Mutations of a minibinder against an actinomycete monooxygenase

The starting design was an 84-residue minibinder that lay against its target by way of its third and fourth helices and the loop between them. The target was an antibiotic biosynthesis monooxygenase from Actinomycetes, or possibly one domain of that protein. All structures and effects on binding were predicted by computer, and none was measured.

Target sequence: MSVRIVLEMRVLDSCEPADFLREWDNVSKAVATFSGNLGQALGRSLLDDRIFFVTSDWIDEPSFRAFETSERQDELTAGLRSLRASARMNVQQILIEHKGDRP

Starting design: MSKEERKREVERRKRRFIELKEELKKLSEEELDKLIEKLGPAYKRLVEFFRNVDPDEIDFDYSLGESVEKMKREFKKIKKALKQ

On the binder's third helix, Ala42 rested against target Glu75, while Tyr43 hydrogen-bonded to target Asp74 and lay across Asp74, Glu75 and Ala78. Binder Arg45 formed a salt bridge with target Glu23, Leu46 sat against target Ala78, Arg81 and Ser82, and Phe49 met target Leu12 and Ser82. In the loop, binder Asp59 made a backbone-to-backbone hydrogen bond with Ala85 on a target strand and paired with target Arg88. The fourth helix added mostly polar contacts. Each variant was built from the best design so far, the parent sequence, and compared with it.

After binder Gly40 was changed to Ser, the binder was predicted to hold the target about as tightly as the parent sequence did. This loop glycine had no steady contact, and serine only grazed target Glu75. Binder Arg73 and Lys77 gained salt bridges to target Asp74, while Tyr43 stopped lying against that residue. These changes may have offset one another, and the mutation was not kept.

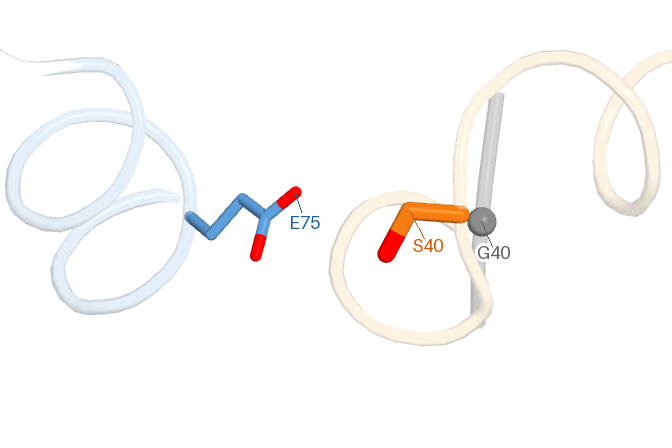
Binder Gly40 to Ser beside target Glu75, with the old side chain in gray, the new one in orange and target residues in blue. Each close-up shows one of several predicted models, with close polar atoms joined by dashes; the text goes by what most predictions agree on, which may be fewer bonds.

Mutating binder Tyr43 to Leu likely lost on binding by a wide margin. Tyrosine had offered both a hydrogen bond to target Asp74 and a broad ring to cover the helix surface around Glu75 and Ala78. Leucine is shorter and has no hydroxyl, so it probably could not fill either role well. The variant could not be placed reliably on the target and was discarded.

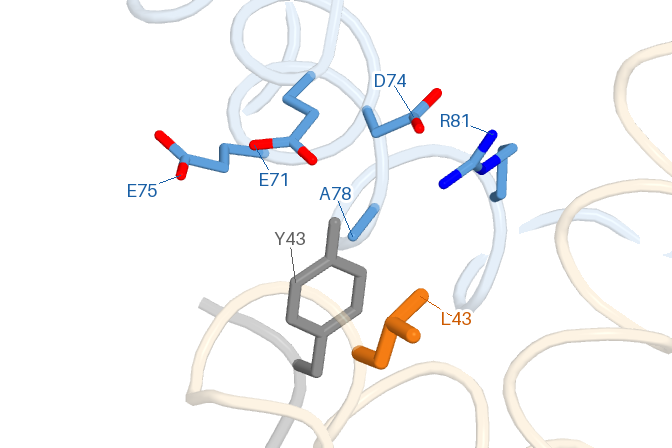
Binder Tyr43 to Leu, with target Glu71, Asp74, Glu75, Ala78 and Arg81.

With Arg73 changed to Lys, the binder was expected to bind much as before. The arginine, on the fourth helix, had hydrogen-bonded to the backbone of target Glu68. The shorter lysine kept the charge but found no lasting partner, and binder Leu46 also lost contact with target Ala78. The hydrogen bond therefore appeared dispensable, but with nothing gained the parent sequence stood.

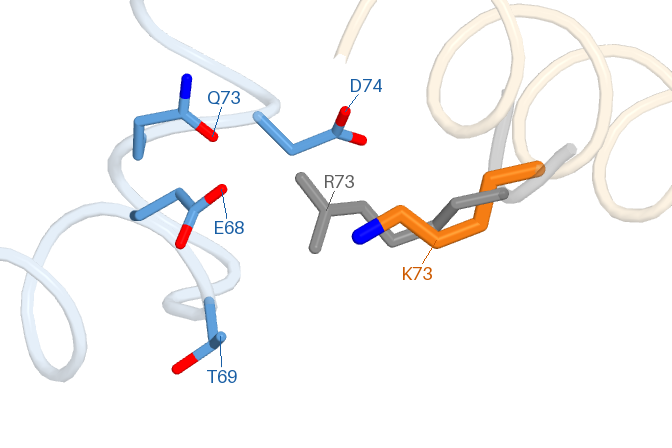
Binder Arg73 to Lys, with target Glu68, Thr69, Gln73 and Asp74.

Owing to the paired binder mutations Arg45 to Tyr and Ser63 to Pro, the modelled complex weakened, and no dependable binding arrangement emerged. Tyrosine lacks the charge with which Arg45 had paired with target Glu23. Ser63 had rested against target Arg88, and proline, having no backbone amide hydrogen, may have disturbed the fourth helix there. Either change could have been responsible, and neither was retained.

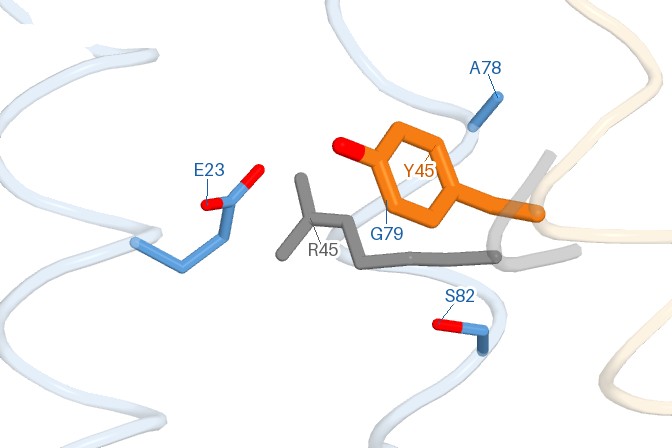
Binder Arg45 to Tyr, with target Glu23, Ala78, Gly79 and Ser82.

Engineered into the parent sequence, Leu46 to Ala loosened predicted binding. The binder's leucine had filled the space beside target Ala78, Arg81 and Ser82. A lone methyl group would leave much of that space empty, which may be why the variant had no well-defined position on the target. Leucine was retained.

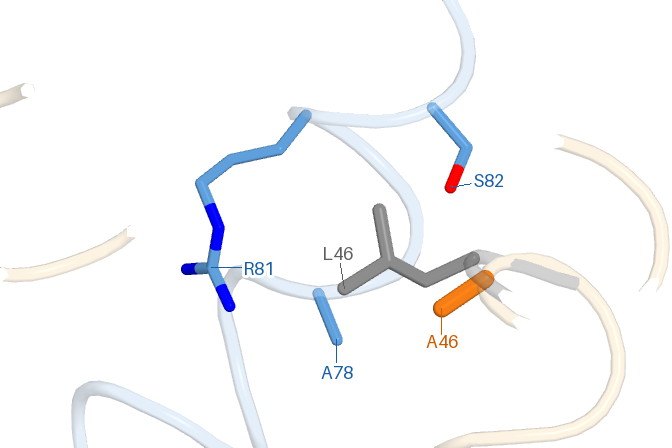
Binder Leu46 to Ala, with target Ala78, Arg81 and Ser82.

After Leu46 was changed to Tyr, the binder was computed to hold on more loosely than the parent sequence, and its placement was again uncertain. Tyrosine brought more bulk and a polar tip to the patch around target Ala78. A rigid ring probably fitted this spot less well than the branched leucine, and the mutation was dropped.

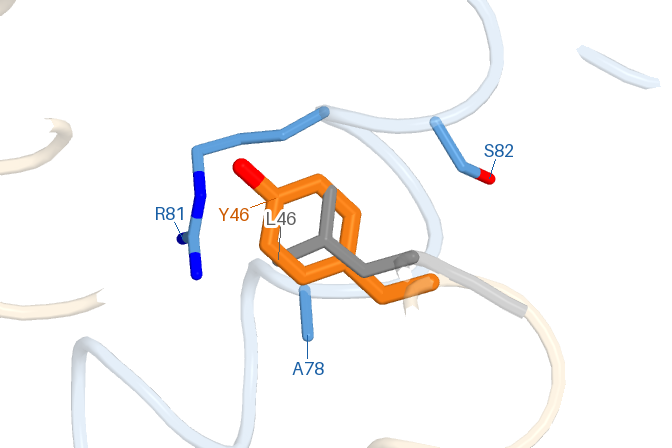
Binder Leu46 to Tyr, with target Ala78, Arg81 and Ser82.

Binder Leu46 to Phe likely lost heavily to the parent sequence. Phenylalanine is hydrophobic and lacks the hydroxyl of tyrosine, yet it too gave no trustworthy complex. Since a smaller residue and both aromatic ones had fared poorly, the surface at target Ala78, Arg81 and Ser82 seemed to select for size and shape as well as hydrophobicity. Leucine stayed in place.

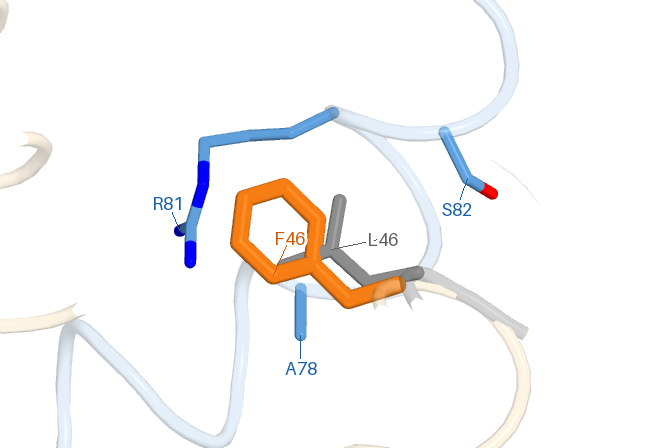
Binder Leu46 to Phe, with target Ala78, Arg81 and Ser82.

Given Val10 to Ala, the binder was expected to bind the target far better. Neither residue made steady contact with the target from this position in the first helix, but the binder shifted as a whole. Its Ile58 came to rest on target Ala85, Asp61 hydrogen-bonded to the backbone of target Ala87, and Ser63 hydrogen-bonded to target Arg84. Binder Leu46 left target Ala78, and binder Glu66 lost both a salt bridge to target Arg65 and an unfavorable closeness to target Glu68. Alanine suits helices better than valine does and may have let the fold settle differently, although the contacts did not reveal how. This variant became the parent sequence.

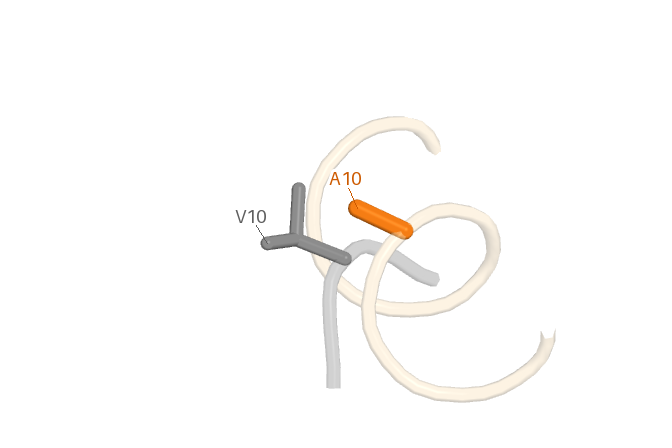
Binder Val10 to Ala, with no target residue near enough to be drawn.

Owing to Gly40 to Ser, now introduced alongside Ala10 in the binder, the predicted complex weakened greatly. Serine once more only brushed target Glu75, and no other contacts were gained or lost, so the contacts did not explain the result. A mutation that had been neutral in one background was thus costly in another, and it was rejected.

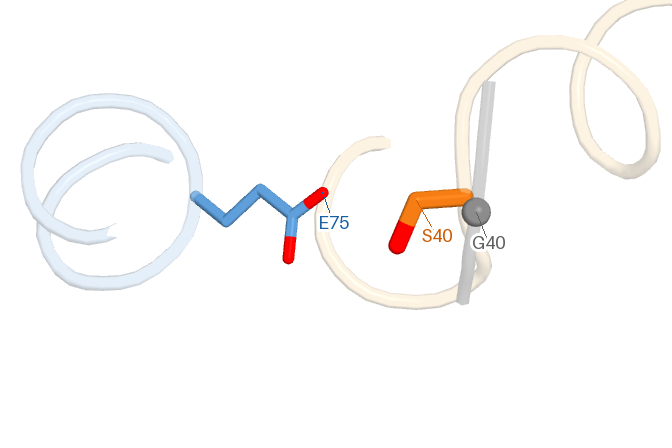
Binder Gly40 to Ser in the Ala10 background, with target Glu75.

Placed in the parent sequence, binder Lys72 to Leu sharply loosened computed binding and left the binder without a reliable position. The lysine had no steady contact with the target, so no direct interaction accounted for the loss. Replacing a charged residue with a hydrophobic one may have altered how the fourth helix sat within the binder. Lysine was kept.

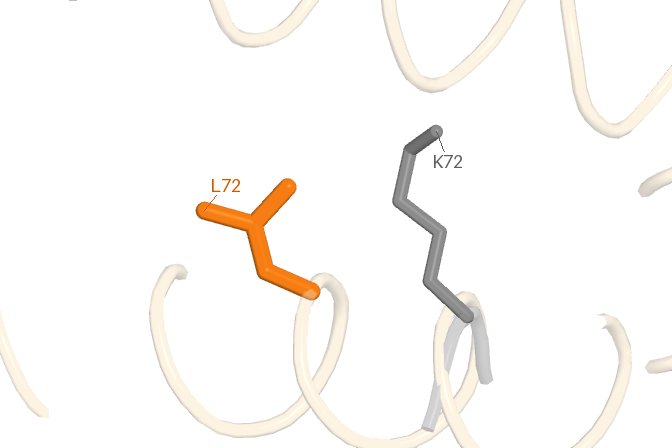
Binder Lys72 to Leu, laid onto the earlier design's pose, with no target residue close enough to be drawn.

After the binder received both Ile58 to Val and Glu66 to Lys, it was predicted to hold the target much more tightly than the parent sequence did. Isoleucine had rested on target Ala85, whereas the smaller valine lightly touched both Ala85 and Leu12. Binder Leu46 regained target Ala78 and gave up Ser82. Position 66 had no steady contact before or after, although a positive charge there might have suited nearby acidic target residues such as Glu68. The gain could not be assigned to either mutation alone, and both entered the parent sequence.

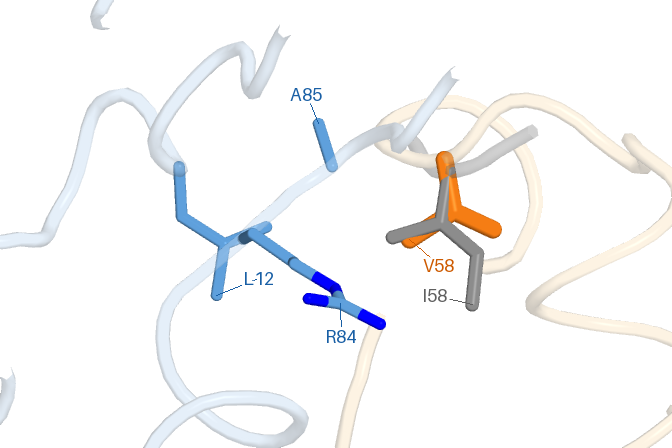
Binder Ile58 to Val, with target Leu12, Arg84 and Ala85.

Against this new parent sequence, binder Ser67 to Ala likely lost on binding. The serine had hydrogen-bonded to target Arg81 from the fourth helix, while alanine made only glancing contact with it. The two side chains differ by just a hydroxyl, so the missing hydrogen bond was the most plausible cause. Serine was retained.

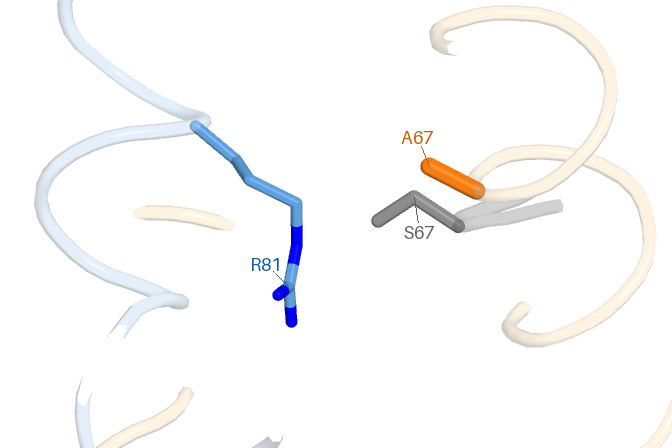
Binder Ser67 to Ala, with target Arg81.

With its own Glu23 changed to Lys and Asp59 to Glu, the binder was expected to bind far worse. Position 23, in the first helix, stayed clear of the target, and Glu59 kept the backbone hydrogen bond to target Ala85 and the contact with Ser86. Binder Leu46 traded target Ala78 for Ser82, and binder Lys70 came away from target Asp74. These modest changes did not readily explain so large a loss, and neither mutation was kept.

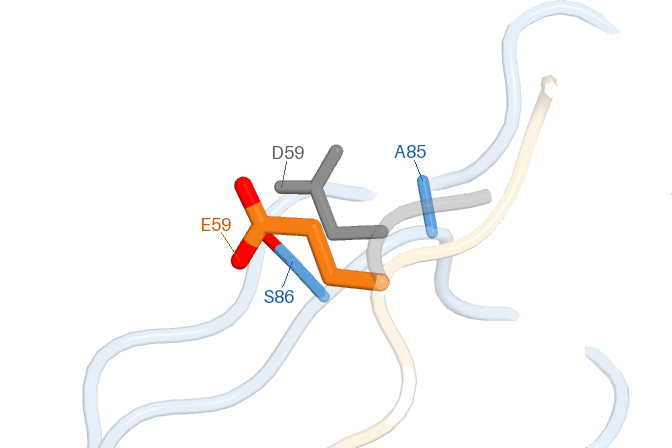
Binder Asp59 to Glu, with target Ala85 and Ser86.

Owing to the combination of binder Gly40 to Ser and Asp59 to Glu, the modelled complex weakened. Glu59 preserved the contacts with the target strand and added a salt bridge to target Arg88, Ser40 skimmed target Glu75, and binder Leu46 regained target Ser82. Binder Tyr43, however, lost a hydrogen bond that it made to the backbone of Glu75 in the parent sequence. The added salt bridge apparently did not compensate, and the pair was set aside.

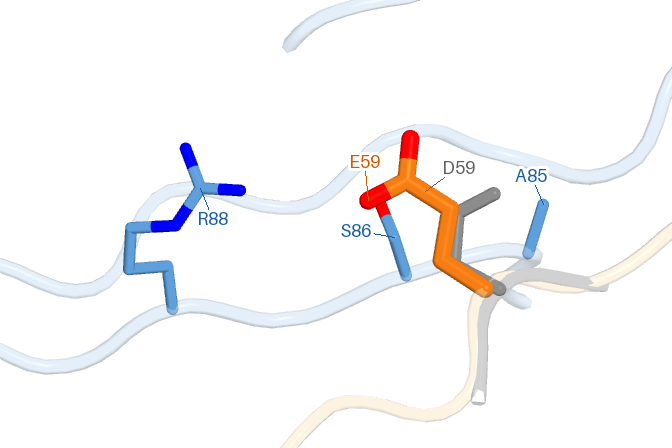
Binder Asp59 to Glu, with target Ala85, Ser86 and Arg88.

Introduced together, binder Leu46 to Met and Val58 to Ala greatly loosened predicted binding, and the complex could not be modelled with confidence. Methionine replaced the branched side chain against target Ala78 and Arg81 with a longer, more flexible one, while alanine offered less to target Leu12 and Ala85. The earlier sensitivity of position 46 made methionine a suspect, but the two effects were not separated. The parent sequence was unchanged.

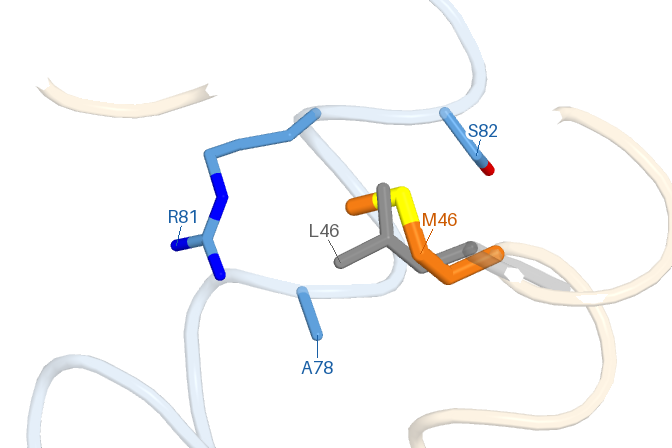
Binder Leu46 to Met, with target Ala78, Arg81 and Ser82.

After Gly40 to Ser was combined with Met71 to Ile, the binder was computed to hold on more loosely than the parent sequence. Position 71 made no steady contact in either form, but Ser40 now hydrogen-bonded to target Glu75. Binder Tyr43 gained a hydrogen bond to target Arg81, Lys70 paired with target Glu75, and Leu46 moved from target Ala78 to Ser82. Meanwhile, binder Ala42 lost its contact with Glu75, and Tyr43 its bond to that residue's backbone. The new polar contacts may have come at the expense of the third helix's close fit, and the variant was not carried forward.

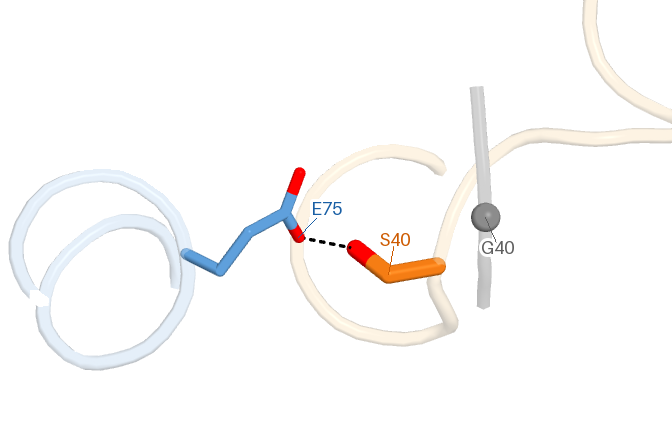
Binder Gly40 to Ser, from the variant that also carried Met71 to Ile, with target Glu75.

The binder mutations Arg45 to Ala and Ser63 to Val together likely lost by a wide margin. Ala45 could not form the salt bridge to target Glu23 and only grazed target Ser82. Val63 lacked the hydroxyl that had bonded to target Arg84 and merely brushed Arg81 and Arg84. Both mutations removed a polar interaction, so either or both could have caused the loss, and both were rejected.

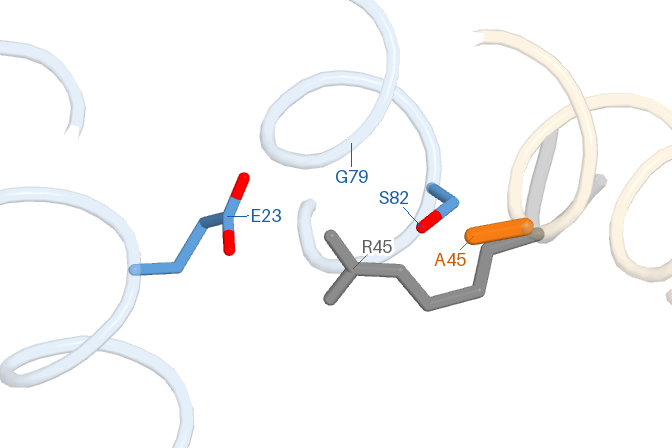
Binder Arg45 to Ala, with target Glu23, Gly79 and Ser82.

The best design overall carried Val10 to Ala, Ile58 to Val and Glu66 to Lys. It was predicted to bind far better than the starting design, and its interface was modelled with confidence.

Final design: MSKEERKREAERRKRRFIELKEELKKLSEEELDKLIEKLGPAYKRLVEFFRNVDPDEVDFDYSLGKSVEKMKREFKKIKKALKQ

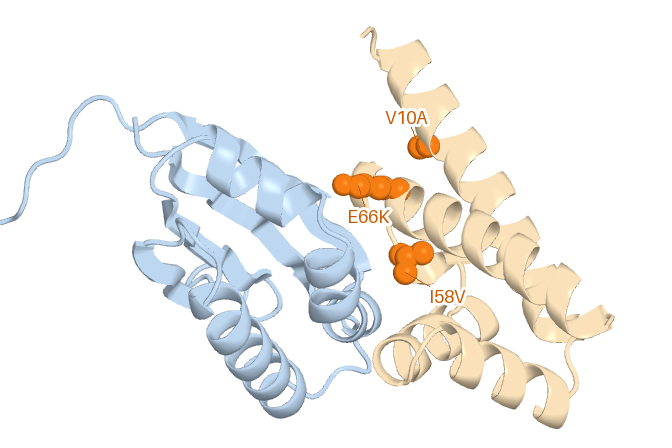
The whole final complex, with the target in pale blue, the binder in pale orange and the side chains that differ from the start as orange spheres.

The predictions favored a binder that covered the target helix from Asp74 to Ser82 with closely fitted side chains. Tyrosine at binder position 43 supplied a ring and hydrogen bonds at target Asp74 and Glu75, and leucine at 46 suited target Ala78 and Arg81 better than the smaller or aromatic residues tried. Binder Ala42 against target Glu75, Phe49 against Leu12 and Ser82, and Lys70 against Asp74 completed this surface, though none was mutated. Around it, the models favored a small hydroxyl-bearing residue at 67 for target Arg81 and, on evidence from paired mutations only, serine at 63 for target Arg84 and arginine at 45 for target Glu23. Binder Asp59 and Asp61 held the backbone of the target strand at Ala85 and Ala87.

Away from direct contact, the predictions favored alanine at binder position 10, lysine over leucine at 72, and Lys66 in combination with Val58. They argued against replacing Tyr43 or Leu46, against stripping the polar groups that met the target's arginines and Glu23, and against serine at 40 once Ala10 was present. Variants carrying Glu59 or Ser40 also showed that an extra salt bridge or hydrogen bond was, by itself, no assurance of better predicted binding.